# Side-chain swaps in a minibinder against a Flectobacillus phage tail collar domain-containing protein

The target was a phage tail collar domain-containing protein from an unclassified Flectobacillus.

Target sequence: MSTINKICLYAGRGHYPSSWKKCNGKDGVPKLDPIKVYDDDYSAIHYYCGINDDEYAAEPFLGQILTFAGSFVPQDWVLCDGRLLSINEYSAVFALIGTTYGGDGMRTFGIPKIPNIPNPKDPKGNPIRYIFCVRGMFPM

Starting binder: SDNSHSPESIESLLSLLKFLYEYSGDITEEEAKEIEKLLKSPSKEERQQGVELVITYYNEYQQQQ

Backbone model:
């Protein structure tokens, strides 16, 4: 499945998926403002658009955030519910997001907390939820 | 609190929304009107809900291609 023109969120810093471009409204990508988890630029999670279909576009990649409407969180993903994760178990993810979303930085770090979205196609079923990739390619 | 959705961002989203109901047929006109109402809401929370609905349906369209 091609990733060209797909839109996702990415929470990482210092390492970026080179075949994805930040959605800044330039060079053919849409302009999409970030999600500011704590209403500040430090906690901002930016949208990215797939621009190449090569090995560096591969999904999932650590720190990638997607929406989903299913009842079970897919393997290798966790809900964006603000939980704490073990640094020892998820050291590569910690290298990307540090303690931006919480944790003590010694044993734990936090996942962003992003509220669910009502699903108008299934108002009595599962909401649309955000999932965070904790096992996948390292963004390059 | 923070109103981060610029006019340019809203314009991009409305263009994607128009594509979804006029060209791809992935959403109904009624669904598109509800999403447009969210995107134009004075509520930050409703605007963000509108943003994510457009992106969710757009990505579903891309997966089918």
């Amino acid at each position: 499945m091609s990733t060209i023109n797909k839109i996702c969120l990415y929470a990482g810093r210092g390492h970026y998926p080179s075949s994805w471009k930040k959605c800044n409204g330039k060079d053919g990508v849409p302009k999409l403002d970030p999600i500011k988890v704590y209403d500040d630029d430090y906690s901002a999670i930016h949208y990215y658009c797939g621009i190449n279909d090569d090995e560096y576009a591969a999904e999932p990649f650590l720190g990638q955030i997607l929406t989903f409407a299913g009842s079970f969180v897919p393997q290798d993903w966790v809900l964006c519910d603000g939980r704490l994760l073990s640094i020892n178990e998820y050291s590569a993810v910690f290298a990307l997001i540090g303690t931006t979303y919480g944790g003590d930085g010694m044993r734990t770090f936090g996942i962003p907390k992003i509220p669910n979205i009502p699903n108008p196609k299934d108002p009595k079923g599962n909401p649309i939820r955000y999932i965070f990739c904790v096992r996948g390619m390292f963004p390059m | 609190s923070d109103n981060s959705h610029s006019p340019e961002s809203i314009e991009s989203l409305l263009s994607l929304l128009k594509f979804l109901y006029e060209y791809s047929g992935d959403i109904t006109e009624e669904e598109a009107k509800e999403i447009e109402k969210l995107l134009k809401s004075p509520s930050k929370e409703e605007r963000q809900q509108g943003v994510e609905l457009v992106i969710t349906y757009y990505n579903e369209y891309q997966q089918q291609q």

Nothing was measured in the laboratory; all structures and effects on binding were computed.

## 1. Glutamine 65 to arginine

The predicted effect of swapping glutamine 65 to arginine was a reduction in binding relative to the starting design, which remained the running best. Neither side chain at the binder's C-terminus made steady contact with the target, so the contacts did not explain the loss.

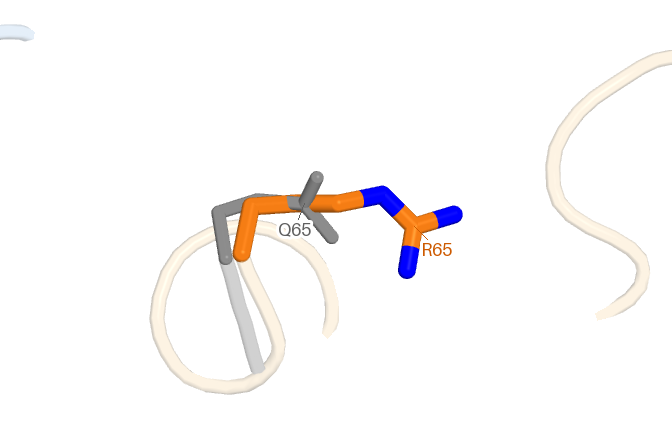
Glutamine 65 (gray, old) to arginine (orange, new), with no target residue (blue in other close-ups) near enough to draw. In every panel, a dashed line is a polar contact in that particular model; the description keeps to bonds found in a majority of the models.

## 2. Asparagine 59 to glutamine

With asparagine 59 changed to glutamine, predicted affinity sank below the running best. In the binder's third helix, Asn59 had hydrogen-bonded to the backbone of target Ile7, a strand residue. The variant could not be placed reliably, so a poor fit of the longer amide was only a possible cause.

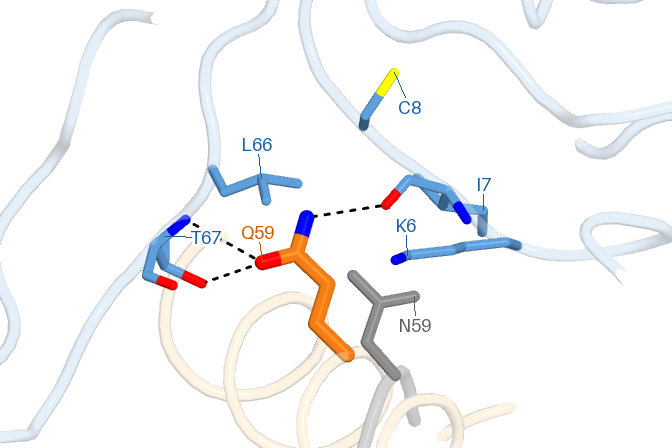
Asparagine 59 to glutamine, with target Lys6, Ile7 and Thr67.

## 3. Glutamate 52 to arginine

Swapping glutamate 52 to arginine gave far looser predicted binding. Glu52, also in helix 3, had hydrogen-bonded to target Tyr47 and Tyr130 and rested against both tyrosines and Ile117. No dependable arrangement emerged for the variant, but arginine presumably could not replace a carboxylate that accepted bonds from tyrosine hydroxyls.

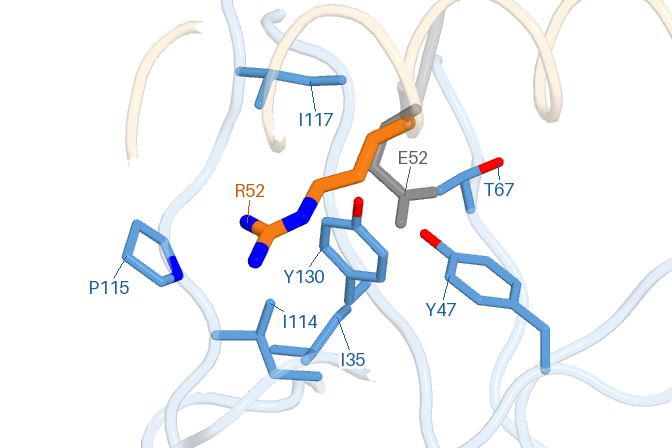
Glutamate 52 to arginine, with target Tyr47, Ile117 and Tyr130.

## 4. Leucine 13 to isoleucine

Changing leucine 13 to isoleucine gave a better predicted binder, which became the running best. Both side chains packed from helix 1 against target Leu32, and binder His5 gained contact with target Asp33. Isoleucine, branched closer to the backbone, may have fitted this hydrophobic spot better.

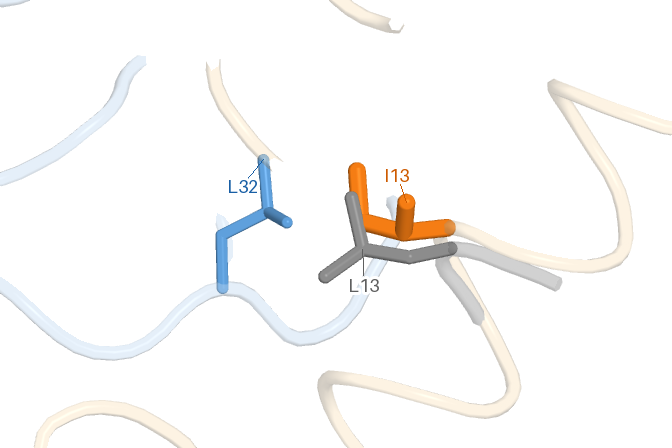
Leucine 13 to isoleucine, with target Leu32.

## 5. Threonine 56 to isoleucine

The threonine 56 to isoleucine swap was kept, since it was predicted to bind far better. In helix 3, Thr56 had hydrogen-bonded to target Thr67 and touched Ile128. Isoleucine gave up the bond and packed against both, suggesting that this site rewarded nonpolar surface more than a hydroxyl. Elsewhere, binder Ser4 gained a hydrogen bond to the backbone of target Pro34, while binder Glu31 lost its salt bridge to target Lys121.

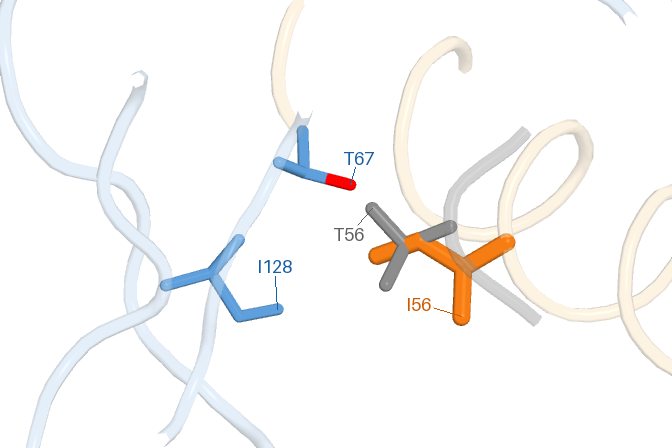
Threonine 56 to isoleucine, with target Thr67 and Ile128.

## 6. Serine 4 to asparagine

Judged against the new running best, the predicted effect of serine 4 to asparagine was a reduction in binding. In the binder's N-terminal loop, Asn4 lost the serine's bond to the target Pro34 backbone and only grazed Asp33, Pro34 and Lys36. The short hydroxyl probably suited that spacing better.

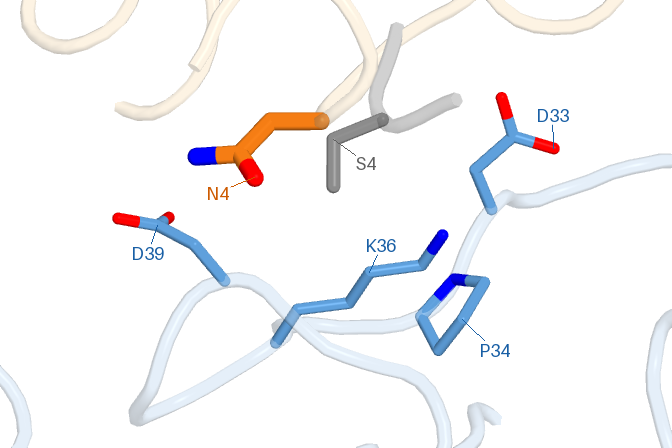
Serine 4 to asparagine, with target Asp33, Pro34 and Lys36.

## 7. Aspartate 26 to proline

With aspartate 26 changed to proline, predicted affinity stayed about level with the running best, and the swap was not adopted. Neither residue in this binder loop held a lasting contact with the target, which probably explained the tolerance.

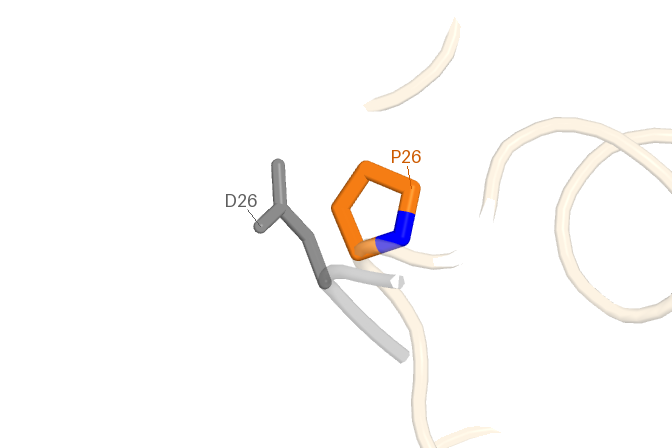
Aspartate 26 to proline, with no target residue near enough to draw.

## 8. Serine 9 to alanine

Swapping serine 9 to alanine loosened predicted binding. From helix 1, Ser9 had nestled against target Lys31 and Asp33 and hydrogen-bonded to the backbone of each. Alanine merely brushed them, so the missing hydroxyl was the likely cause.

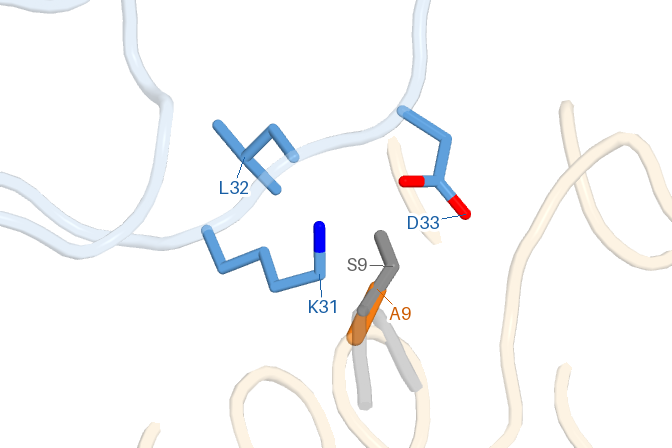
Serine 9 to alanine, with target Lys31, Leu32 and Asp33.

## 9. Glutamate 52 to leucine

The glutamate 52 to leucine variant was a far worse predicted binder than the running best. Leu52 still lay against target Ile117 and Tyr130, but lost contact with Tyr47 and the hydrogen bonds to both tyrosines. Together with the arginine result, this suggested that the site needed a hydrogen-bond acceptor as well as packing.

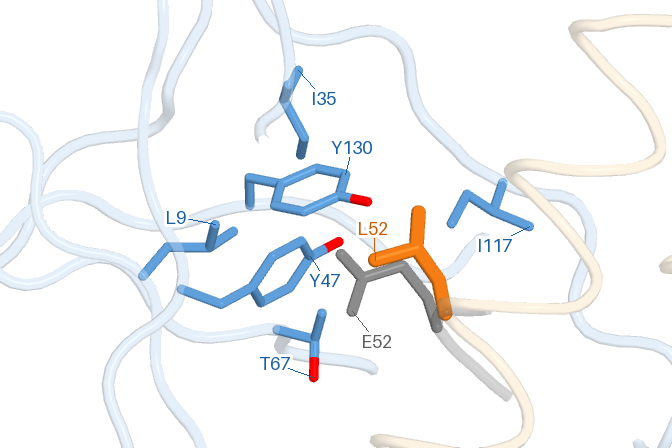
Glutamate 52 to leucine, with target Tyr47, Ile117 and Tyr130.

## 10. Isoleucine 56 to methionine

The isoleucine 56 to methionine swap was dropped, as it was predicted to bind worse. Met56 reached target Ile128 but not Thr67, and binder Ser12 lost its hold on target Lys31. With threonine also inferior, the site appeared to prefer a side chain that was both nonpolar and branched.

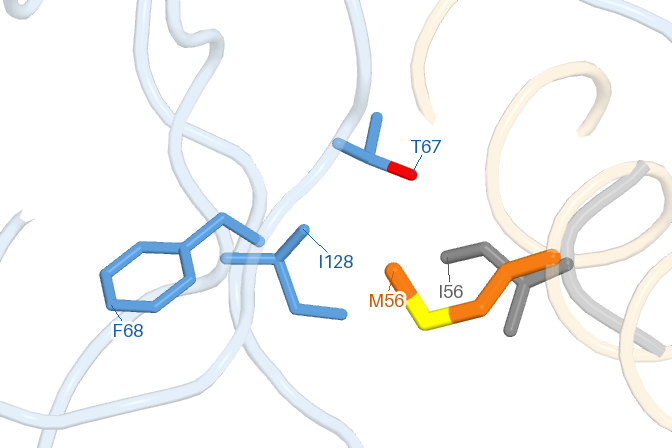
Isoleucine 56 to methionine, with target Thr67, Phe68 and Ile128.

## 11. Glutamine 62 to serine

The predicted effect of glutamine 62 to serine was roughly neutral, leaving the running best unchanged. Late in helix 3, Gln62 had leaned on target Asn5, which serine scarcely reached. That contact apparently mattered little, or was offset as binder Tyr58 met Asn5.

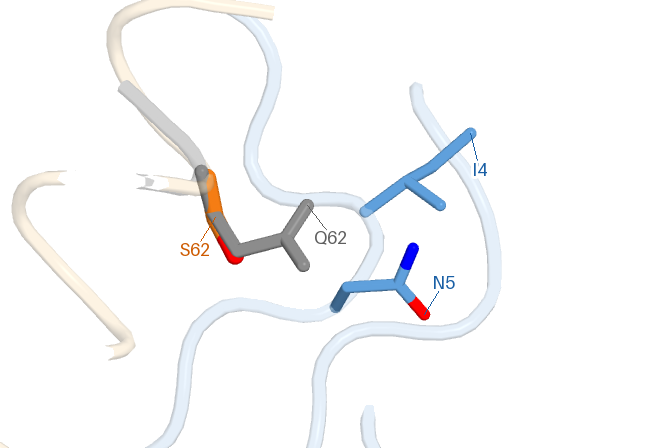
Glutamine 62 to serine, with target Ile4 and Asn5.

## 12. Asparagine 59 to methionine

With asparagine 59 changed to methionine, predicted affinity fell far below the running best. Met59 lay against target Lys6 and Ile7 but lost the hydrogen bond to the Ile7 backbone. Nonpolar contact seemed a poor substitute where a strand offered a polar backbone group.

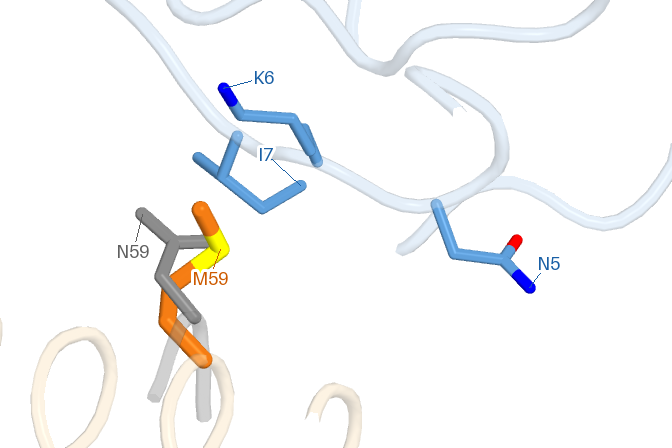
Asparagine 59 to methionine, with target Asn5, Lys6 and Ile7.

## 13. Asparagine 59 to serine

Swapping asparagine 59 to serine made predicted binding looser. Ser59 formed no persistent contact with the target. Although able to hydrogen-bond, it was probably too short to reach the backbone of target Ile7 as asparagine had.

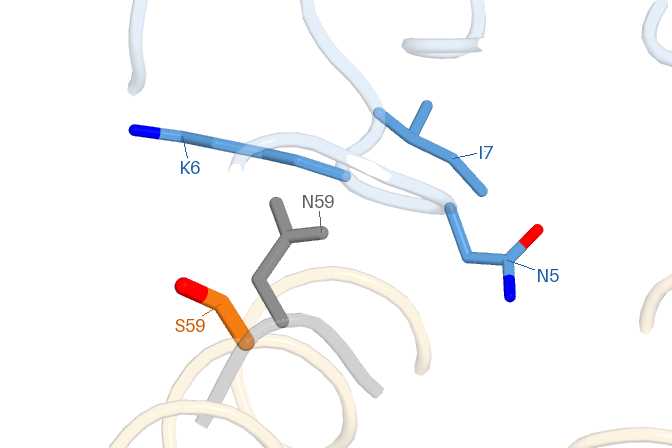
Asparagine 59 to serine, with target Asn5, Lys6 and Ile7.

## 14. Asparagine 59 to tyrosine

Changing asparagine 59 to tyrosine gave a far worse predicted binder. Tyr59 rested on target Lys6 without bonding to Ile7, and neighboring binder Tyr58 lost its own contact with Ile7. Taken together, the swaps here suggested a need for a polar group at just the reach of asparagine.

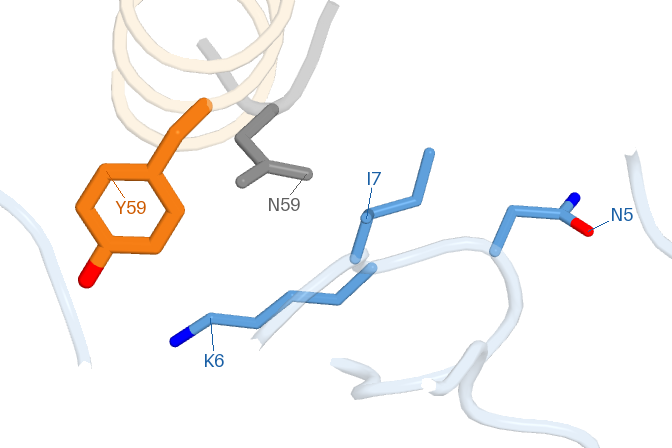
Asparagine 59 to tyrosine, with target Asn5, Lys6 and Ile7.

## 15. Isoleucine 13 to leucine

The isoleucine 13 to leucine swap was dropped for weaker predicted binding. Leucine still touched target Leu32, but binder Ser4 and Ser6 lost hydrogen bonds to target Pro34 and Asp33, respectively. This reversal of trial 4 supported the preference for isoleucine, now with Ile56 present, perhaps because its shape helped seat the binder's N-terminal segment.

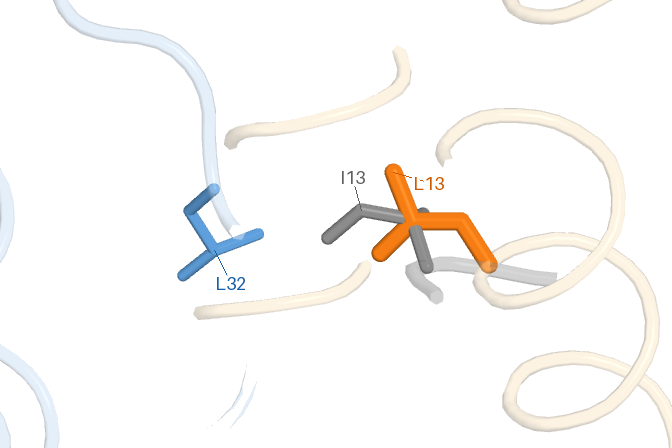
Isoleucine 13 to leucine, with target Leu32.

## 16. Glutamine 63 to serine

The predicted effect of glutamine 63 to serine was about neutral, and the running best stood. Near the end of helix 3, Gln63 had packed against target Met1, whereas serine only skimmed it. This contact with the target's N-terminus seemed dispensable.

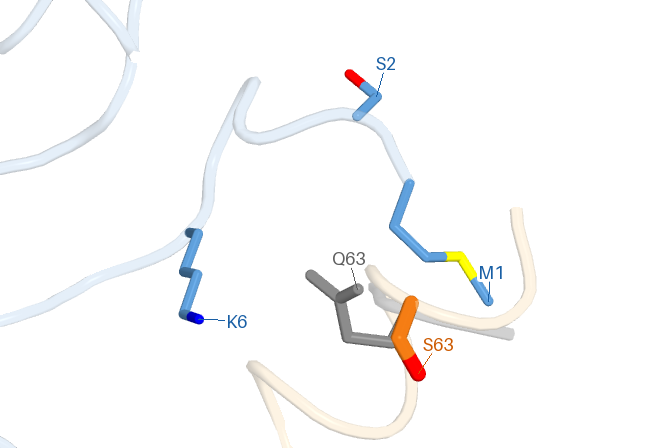
Glutamine 63 to serine, with target Met1, Ser2 and Lys6.

## 17. Glutamine 63 to tryptophan

With glutamine 63 changed to tryptophan, predicted affinity stayed about level with the running best, which was retained. Trp63 kept the contact with target Met1, while other contacts came and went. Since small and large side chains fared alike, the position probably contributed little.

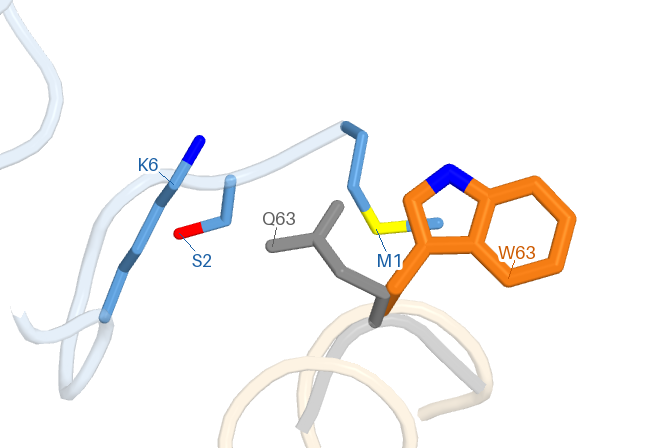
Glutamine 63 to tryptophan, with target Met1, Ser2 and Lys6.

## 18. Serine 6 to histidine

Swapping serine 6 to histidine weakened predicted binding. In the N-terminal loop, Ser6 had hydrogen-bonded to target Asp33 through both its backbone and its side chain. His6 instead lay against target Lys31, and binder Ser9 lost its bonds to the target backbone. The ring likely disrupted a network built around small hydroxyl side chains.

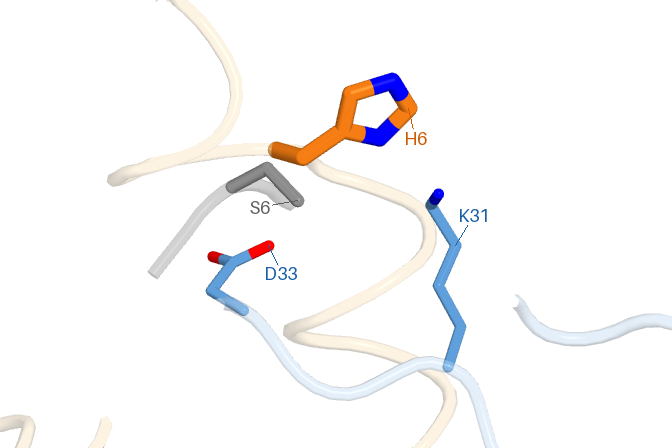
Serine 6 to histidine, with target Lys31 and Asp33.

## 19. Glutamine 62 to tyrosine

The glutamine 62 to tyrosine variant was predicted to be about as good a binder as the running best, and was not carried forward. Tyr62 packed against target Asn5 as glutamine had. Like the serine swap, this suggested that side-chain size mattered little here.

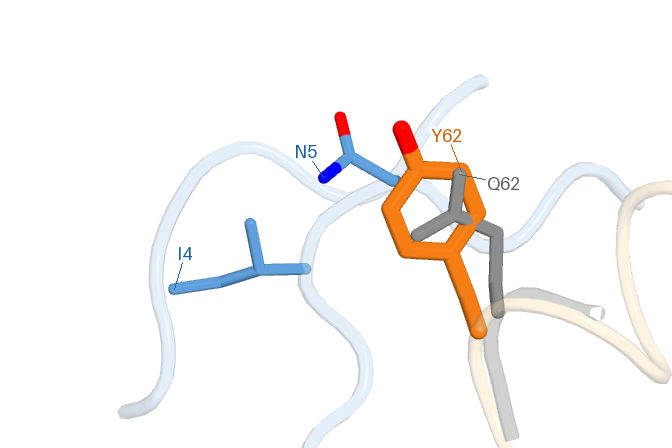
Glutamine 62 to tyrosine, with target Ile4 and Asn5.

## What the predictions favored for this target

The best design came from trial 5 and carried two swaps, leucine 13 to isoleucine and threonine 56 to isoleucine. It was predicted to bind far better than the starting design, with a confidently modelled interface.

Final binder: SDNSHSPESIESILSLLKFLYEYSGDITEEEAKEIEKLLKSPSKEERQQGVELVIIYYNEYQQQQ

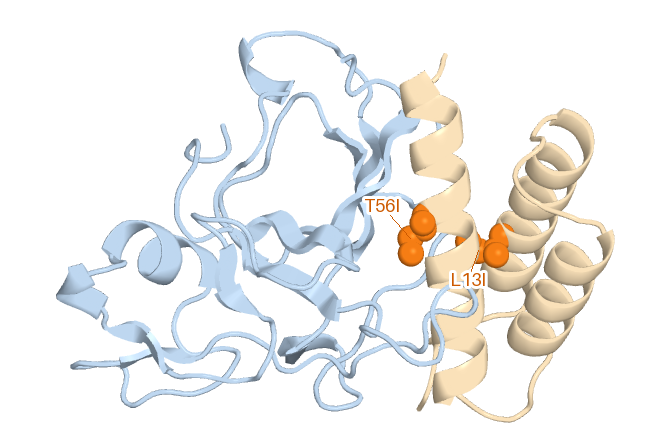
The final complex, with the target in pale blue, the binder in pale orange and the side chains changed from the start as orange spheres.

Along the binder's third helix, the predictions favored glutamate at 52 to accept hydrogen bonds from target Tyr47 and Tyr130, isoleucine at 56 to pack against target Thr67 and Ile128, and asparagine at 59 to meet the target Ile7 backbone. Binder Lys44, Gln48, Gln49, Leu53, Ile55, Tyr57 and Tyr58 also contacted the target but were never varied.

At the target loop from Lys31 to Pro34, the predictions favored small hydrogen-bonding serines at binder positions 4, 6 and 9, with isoleucine at 13 against target Leu32. Binder positions 26, 62 and 63 tolerated the swaps tried without gain, while arginine at 65 was disfavored for no evident reason. Above all, the predictions argued against replacing binder Glu52 or Asn59, especially with side chains that traded their hydrogen bonds for bulk.